# Mutating a nanobody against Rickettsia prowazekii RP714

The target is the putative ankyrin repeat protein RP714 from Rickettsia prowazekii.

Target sequence: MPQLLTPPLSPLIIAVLNGNIEYTSELLQNGVDIDVRDKNGNSALHIAASKGYTKIATMLLLYGATIDAPNFELATPLHYAAANNYKDLTQYLLNMNANKSAVNKYN

Starting nanobody, numbered sequentially along the chain: EVQLVESGGGLVQPGGSLRLSCAASGFTLGKFLMSWVRQAPGKGLEWIGRITSKGGTTYNPSLKSLVTISRDNSKNTLYLQMNSLRAEDTATYYCAKAILILIGDVFEPYFPYWGQGTTVTVSS

A model of the two together, with the target as the first chain:
Amino acid sequence: MPQLLTPPLSPLIIAVLNGNIEYTSELLQNGVDIDVRDKNGNSALHIAASKGYTKIATMLLLYGATIDAPNFELATPLHYAAANNYKDLTQYLLNMNANKSAVNKYN
Amino acid sequence: EVQLVESGGGLVQPGGSLRLSCAASGFTLGKFLMSWVRQAPGKGLEWIGRITSKGGTTYNPSLKSLVTISRDNSKNTLYLQMNSLRAEDTATYYCAKAILILIGDVFEPYFPYWGQGTTVTVSS
């Protein structure tokens, strides 16, 4: 719900919130800012990680999304994938050298 | 008009080094996923590597010790540094704007815009 209260949201954030891999791909092909943040400091990669959208997260990383960016809670995309038990995505983020020692504001 | 123009090719001896350039016009190169690819005579295309808008690079594992991709955004130019060249590196080298297409569960590169290529010949 908070994401819907942040107009105008970046089209990339909207595409990822909706799980729309085709539109996400189209936006990335056209050179959009891949690290755009919503009002909570979440990037598209944070959102994909929190929802378990592994293909979208993979695409974002292959296009160069910042892997360890903290949001305003100091959580990284890895923290959300791990907290939600998305094992394959968590392992993929670890293999892409996400900083597993990073600490959000709760630890 | 979108253009990519490669340069810097030529004849080099085995063990030598060469830096290729790719000048872009009609678009801001640093906003996009860019790749180097090559084609040896009589062979198919071989992907060398890519550079993202954030400057991250990924290389073909068989080539990654031999090549470095870099970019100078102030000159809108992409570079390919090649070291320890061998006869098998003889090819026409292209820079390309890349996109990733999901086929099944695998992201495959597709290259909608290409340069004209620059030829590297490694011969003693």

All structures and binding effects described here are computed predictions, not laboratory measurements.

## Mutant 1: Ile99 to Val

The binder's Ile99, in CDR3, rests against target Gln29. Would shortening it to Val be predicted to mature affinity?

Result: No, predicted affinity stays about flat, and the starting design remains the incumbent. Val still reaches Gln29, and binder Leu102 gains a contact with target Ile21. The extra carbon of Ile seems dispensable.

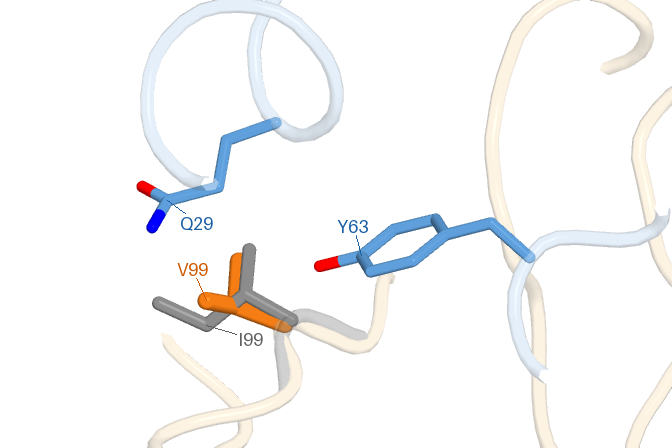
Ile99 to Val, with the old side chain in gray, the new one in orange, and target Gln29 and Tyr63 in blue. The close-ups each come from a single predicted structure, whose polar contacts are dashed; only those that persist from model to model count as bonds in the text.

## Mutant 2: Phe32 to His

In CDR1, binder Phe32 lies against target Asn30 and Gly31. True or false: mutating it to His strengthens predicted binding.

Result: False; predicted binding is essentially unchanged, and the incumbent stays. His keeps the Asn30 contact but lets go of Gly31, which suggests that touching Gly31 matters little.

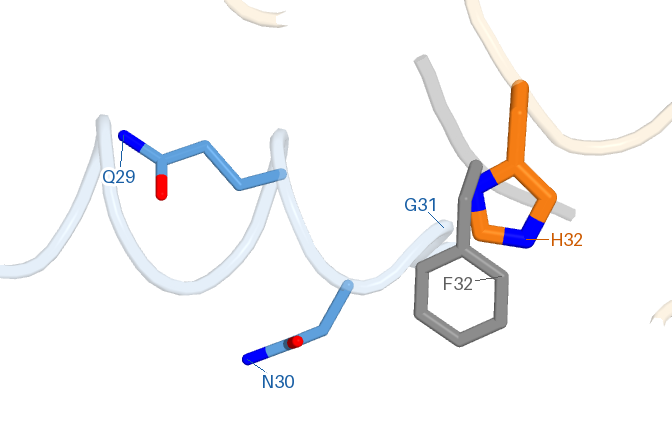
Phe32 to His, beside target Gln29, Asn30 and Gly31.

## Mutant 3: Phe32 to Ser

Ser now replaces the same binder ring over target Asn30 and Gly31. How does this alter recognition of the target?

Result: Predicted recognition worsens greatly, and the incumbent stays. No reliable bound arrangement emerges, so there are no new contacts to interpret. Ser is probably too small and polar to replace the ring's packing surface.

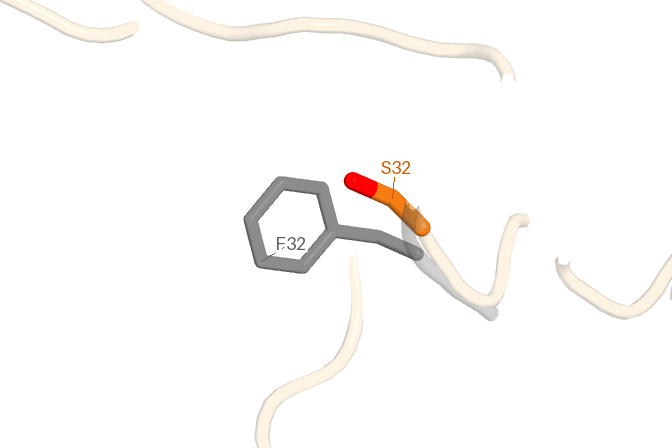
Phe32 to Ser, with the old binder overlaid on the new pose and no target residue near enough to draw.

## Mutant 4: Phe32 to Leu

Leu puts a branched aliphatic side chain where binder Phe32 meets target Asn30 and Gly31. Is that likely to hurt the interaction?

Result: No, it is predicted to help, and this mutant becomes the incumbent. Leu touches Asn30 but not Gly31. His did the same without benefit, so the gain may come from Leu's shape and nonpolar character.

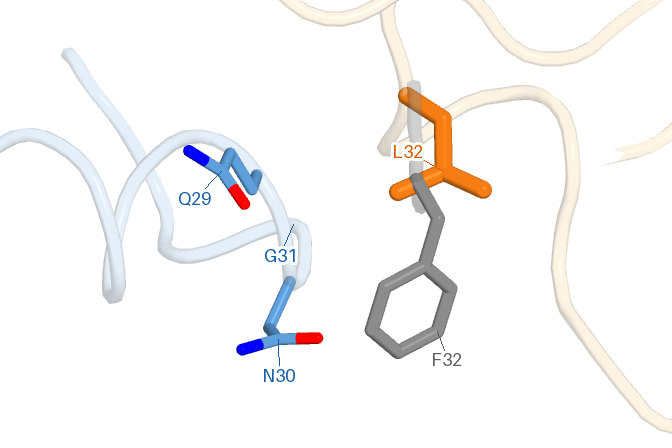
Phe32 to Leu, beside target Gln29, Asn30 and Gly31.

## Mutant 5: Leu32 to Asn

The incumbent's Leu32 sits against target Asn30. What does Asn, similar in shape but polar, do to the strength of the complex?

Result: It weakens the modelled complex sharply, so Leu32 stays. Asn only grazes target Gln29, Asn30 and Gly31. Elsewhere, binder Arg50 meets target Asn107 and binder Lys64 meets target Val103, hinting at a shifted pose. An amide is costly to pull out of water without a hydrogen-bond partner, which may explain the loss.

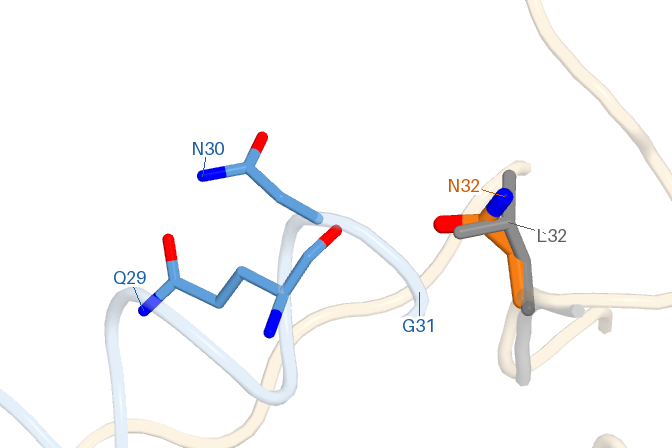
Leu32 to Asn, beside target Gln29, Asn30 and Gly31.

## Mutant 6: Leu100 to Phe

Binder Leu100, in CDR3, presses against target Leu62 and Tyr63, and its backbone hydrogen-bonds to Tyr63. What affinity change is expected with Phe?

Result: A predicted increase, and Phe100 joins Leu32 in the incumbent. Phe keeps the same partners and the backbone bond, while binder Lys31 loses touch with target Gly31. A broad aromatic ring plausibly covers the hydrophobic Leu62 and Tyr63 patch more fully.

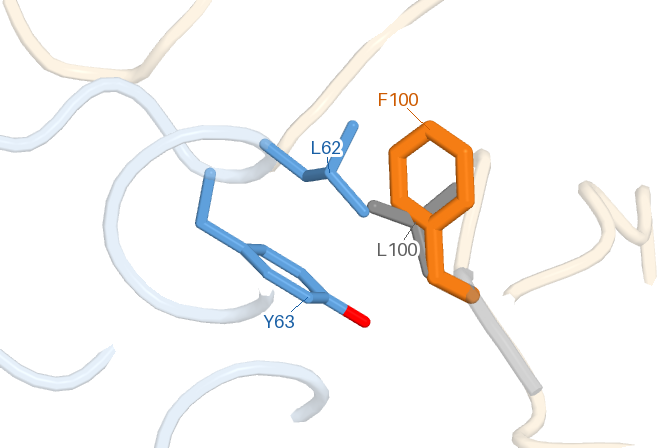
Leu100 to Phe, with target Leu62 and Tyr63.

## Mutant 7: Phe100 to Trp

Binder Phe100 covers target Leu62 and Tyr63 and bonds to the latter through its backbone. Would enlarging it to Trp be predicted to mature affinity?

Result: No, predicted affinity erodes severely, and Phe100 stays. The binder can no longer be placed on the target with confidence. The double ring may be too large for the site, though no dependable contacts confirm this.

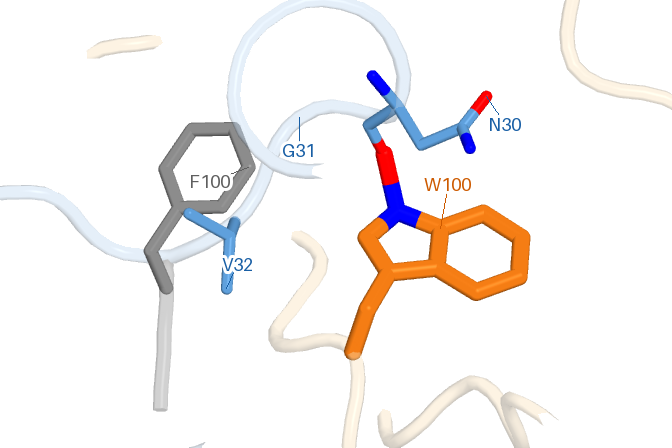
Phe100 to Trp, with the old binder overlaid on the new pose and target Asn30, Gly31 and Val32 drawn.

## Mutant 8: Lys54 to Asn

In CDR2, binder Lys54 lies along target Ile34 and Asp35 and forms a salt bridge with Asp35. True or false: Asn here strengthens predicted binding.

Result: False; predicted binding gets weaker, and Lys54 stays. Asn hydrogen-bonds to target Asp35 and the backbone of target Gly64. Binder Ser53 also bonds to the backbone of target Tyr63, and binder Lys31 regains target Gly31. These additions apparently cannot replace Lys's charge pairing and long packing surface.

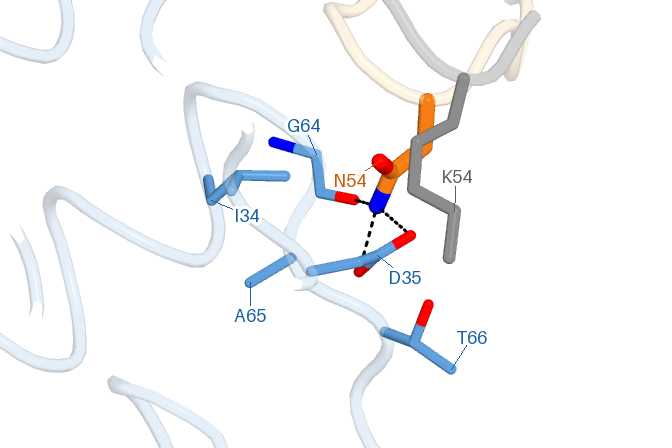
Lys54 to Asn, with target Ile34, Asp35, Gly64, Ala65 and Thr66.

## Mutant 9: Phe100 to Ile

Ile replaces the binder's Phe100 ring against target Leu62 and Tyr63. How does recognition change?

Result: Predicted recognition worsens, and Phe100 stays. Ile retains both partners and the backbone hydrogen bond, and binder Leu102 picks up target Lys55. As with Leu at position 100, an aliphatic side chain seems to fit the patch less well than Phe.

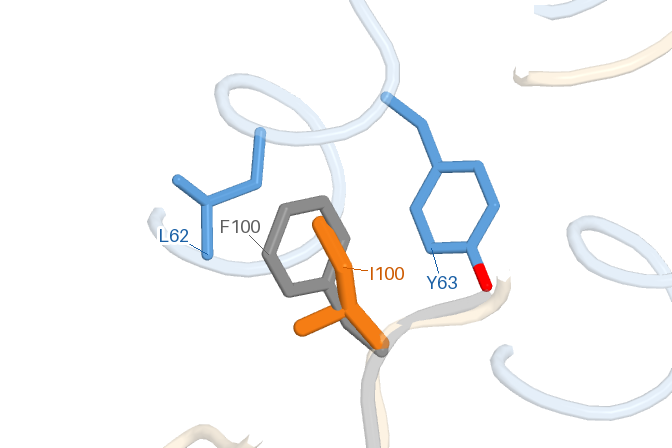
Phe100 to Ile, with target Leu62 and Tyr63.

## Mutant 10: Leu33 to Val

Binder Leu33, in CDR1, also leans on target Tyr63. Is the shorter Val likely to hurt the interaction?

Result: Yes, it is predicted to hurt, and Leu33 stays. Val still touches Tyr63, and binder Arg50 now contacts target Leu62 and hydrogen-bonds to its backbone. However, binder Lys54 loses target Ile34, and binder Phe107 loses target Thr58. In this design, the cost may lie in those rearrangements.

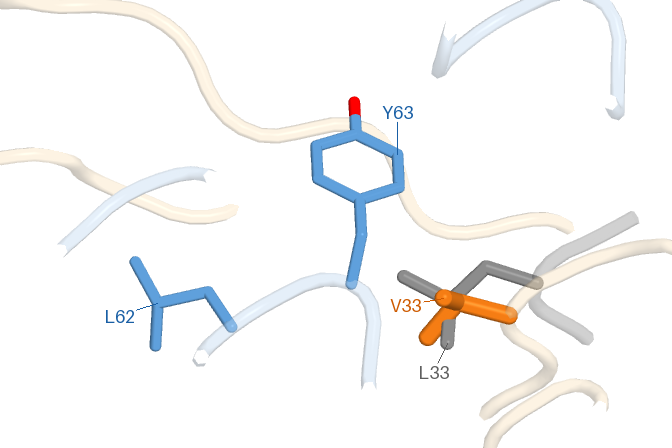
Leu33 to Val, near target Leu62 and Tyr63.

## Mutant 11: Ile99 to His

Binder Ile99 offers target Gln29 a branched, nonpolar surface. What does His do to the strength of the complex?

Result: It greatly weakens the modelled complex, so Ile99 stays. His still meets Gln29, while binder Thr57 gains a hydrogen bond to target Asn107 and binder Leu102 touches target Lys55. These contacts do not explain the drop. Since Val was tolerated earlier, the position may prefer a compact, beta-branched hydrophobic residue.

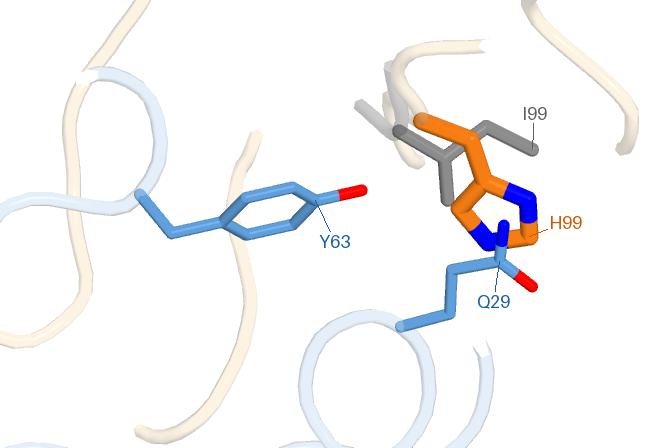
Ile99 to His, with target Gln29 and Tyr63.

## Mutant 12: Thr52 to Asn

Binder Thr52, in CDR2, nestles against target Tyr63 and Gly64. What affinity change is expected with Asn?

Result: None to speak of is predicted, and Thr52 stays. Asn scarcely reaches either partner, and binder Lys54 loses target Ile34. Meanwhile, binder Trp47 meets target Tyr106, and binder Arg50 hydrogen-bonds to the backbones of target Tyr106 and Asn107. Gains and losses may roughly cancel.

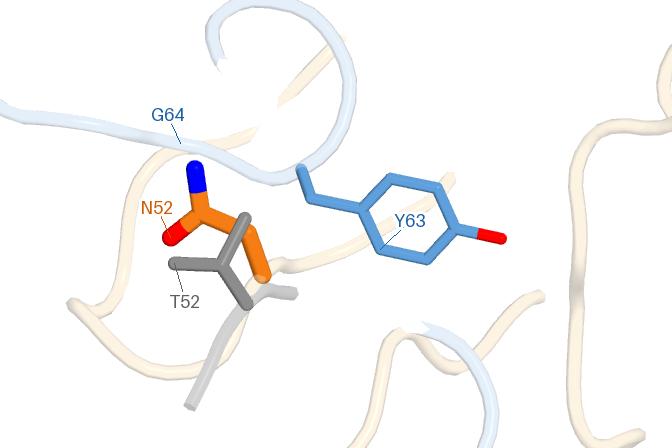
Thr52 to Asn, beside target Tyr63 and Gly64.

## Mutant 13: Phe100 to Val

Val puts a much smaller side chain where binder Phe100 meets target Leu62 and Tyr63. Would this be predicted to mature affinity?

Result: No, predicted affinity erodes, and Phe100 stays. Like Ile, Val preserves both contacts and the backbone bond, while binder Leu102 gains target Lys55. It probably covers too little of the patch to match Phe.

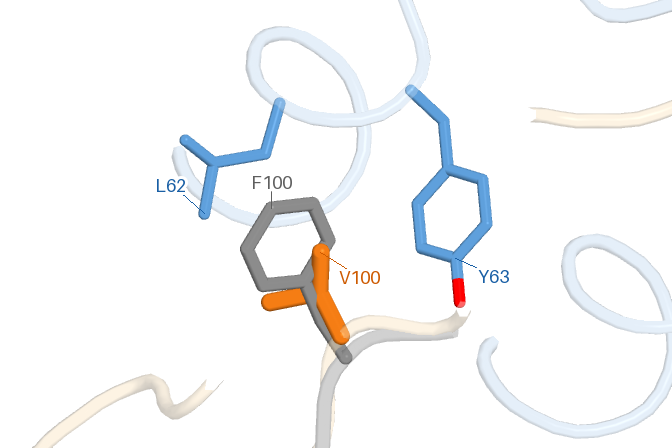
Phe100 to Val, with target Leu62 and Tyr63.

## Mutant 14: Tyr110 to Arg

Binder Tyr110, in CDR3, makes no consistent contact with the target. True or false: mutating it to Arg strengthens predicted binding.

Result: True, predicted binding improves, and Arg110 joins Leu32 and Phe100 in the incumbent. Arg has no lasting target contact either, so contacts do not explain the gain. An indirect effect on loop shape or overall charge is possible.

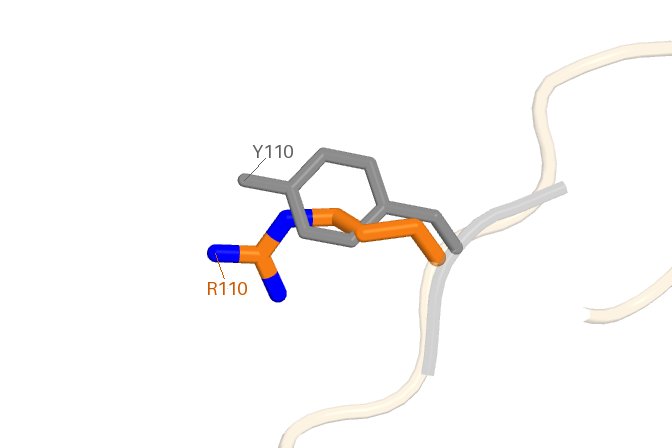
Tyr110 to Arg, with no target residue near enough to draw.

## Mutant 15: Leu32 to Phe

Binder Leu32 touches target Asn30. With Phe100 and Arg110 in place, how does restoring Phe32 alter recognition?

Result: Predicted recognition worsens slightly, and Leu32 stays. Phe reaches both target Asn30 and Gly31, and binder Lys64 meets target Val103. This agrees with the earlier preference for Leu and suggests that fit matters more here than reach.

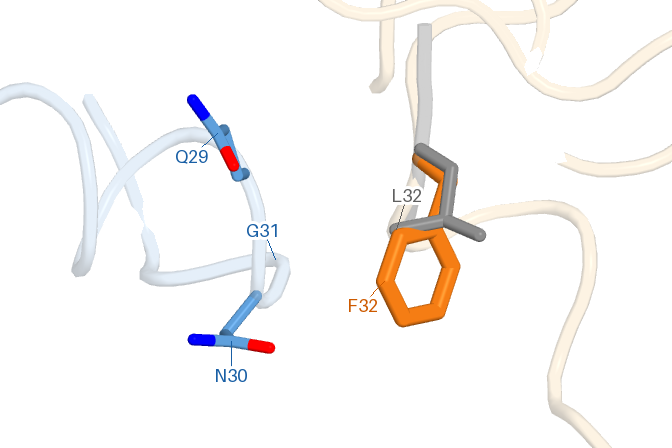
Leu32 to Phe, beside target Gln29, Asn30 and Gly31.

## Mutant 16: Leu33 to Val

Binder Leu33 still rests on target Tyr63. Is Val likely to hurt the interaction in the present incumbent?

Result: No, the predicted interaction stays about the same, and Leu33 is kept. Val holds on to Tyr63, although binder Leu32 loses target Asn30. The contacts lost in mutant 10, before Arg110 was introduced, are not lost here, so Val's cost seems to depend on the surrounding design.

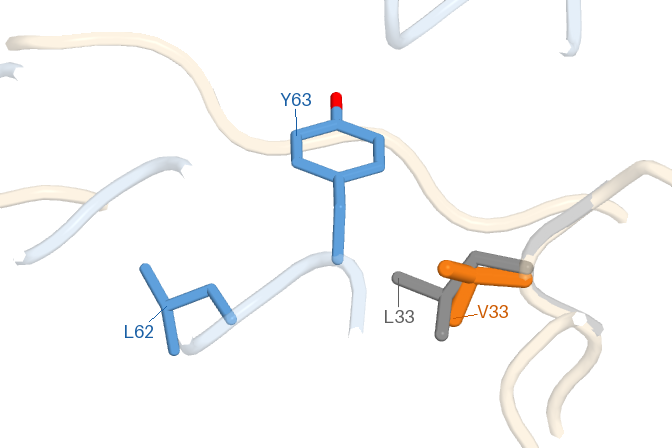
Leu33 to Val, near target Leu62 and Tyr63.

## Mutant 17: Lys54 to Asn

Binder Lys54 still contacts target Ile34 and forms its salt bridge with Asp35. With Arg110 present, what does Asn do to the strength of the complex?

Result: It again weakens the modelled complex, and Lys54 stays. Asn hydrogen-bonds to target Asp35 and the Gly64 backbone, and binder Arg50 bonds to the backbone of target Leu62. Binder Leu32 loses target Asn30, and binder Lys97 loses its bond to the backbone of target Gln29. A loss in both backgrounds supports a role for the salt bridge.

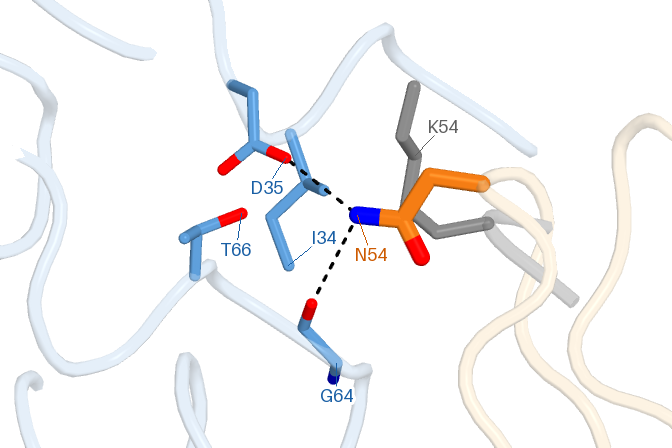
Lys54 to Asn, with target Ile34, Asp35, Gly64 and Thr66.

## The final design

The best design carries Phe32 to Leu, Leu100 to Phe and Tyr110 to Arg. It is predicted to bind far better than the start, and its interface is modelled with confidence.

Final sequence: EVQLVESGGGLVQPGGSLRLSCAASGFTLGKLLMSWVRQAPGKGLEWIGRITSKGGTTYNPSLKSLVTISRDNSKNTLYLQMNSLRAEDTATYYCAKAIFILIGDVFEPRFPYWGQGTTVTVSS

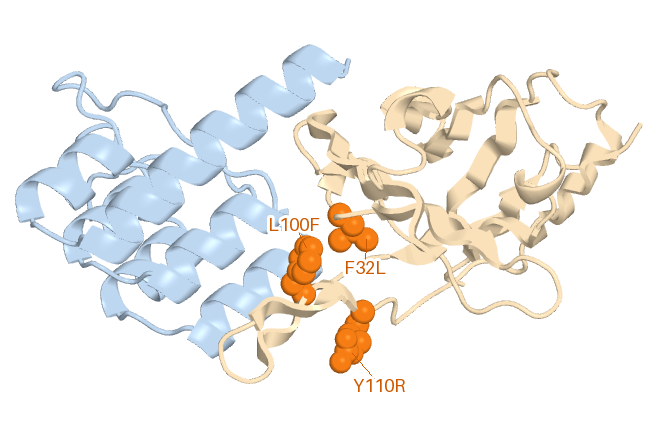
The final complex, with the target in pale blue, the binder in pale orange and side chains that differ from the start as orange spheres.

## What this target wants from a binder

The predictions favor hydrophobic cover for target Leu62 and Tyr63. Binder position 100 does best with Phe, ahead of Leu, Ile and Val and far ahead of Trp. Binder Leu33 and Thr52 also meet Tyr63, and neither Val33 nor Asn52 offers a gain.

Around target Gln29 and Asn30, they favor medium-sized nonpolar side chains: Leu at binder position 32, and Ile or Val at 99. Opposite target Asp35, they favor the long, positive Lys54. Arg is preferred to Tyr at binder position 110, apparently for indirect reasons.

The rest of the modelled interface is untested by mutation. Binder Phe107 lies across target Lys55, Thr58, Met59 and Leu62. Target Lys55 also touches binder Leu102 and forms a salt bridge with binder Asp105, while binder Lys97 bonds to the backbone of target Gln29.

In the binder, the predictions argue against small polar residues at 32, His at 99, Trp at 100, and trading the charge of Lys54 for the neutral hydrogen bonds of Asn.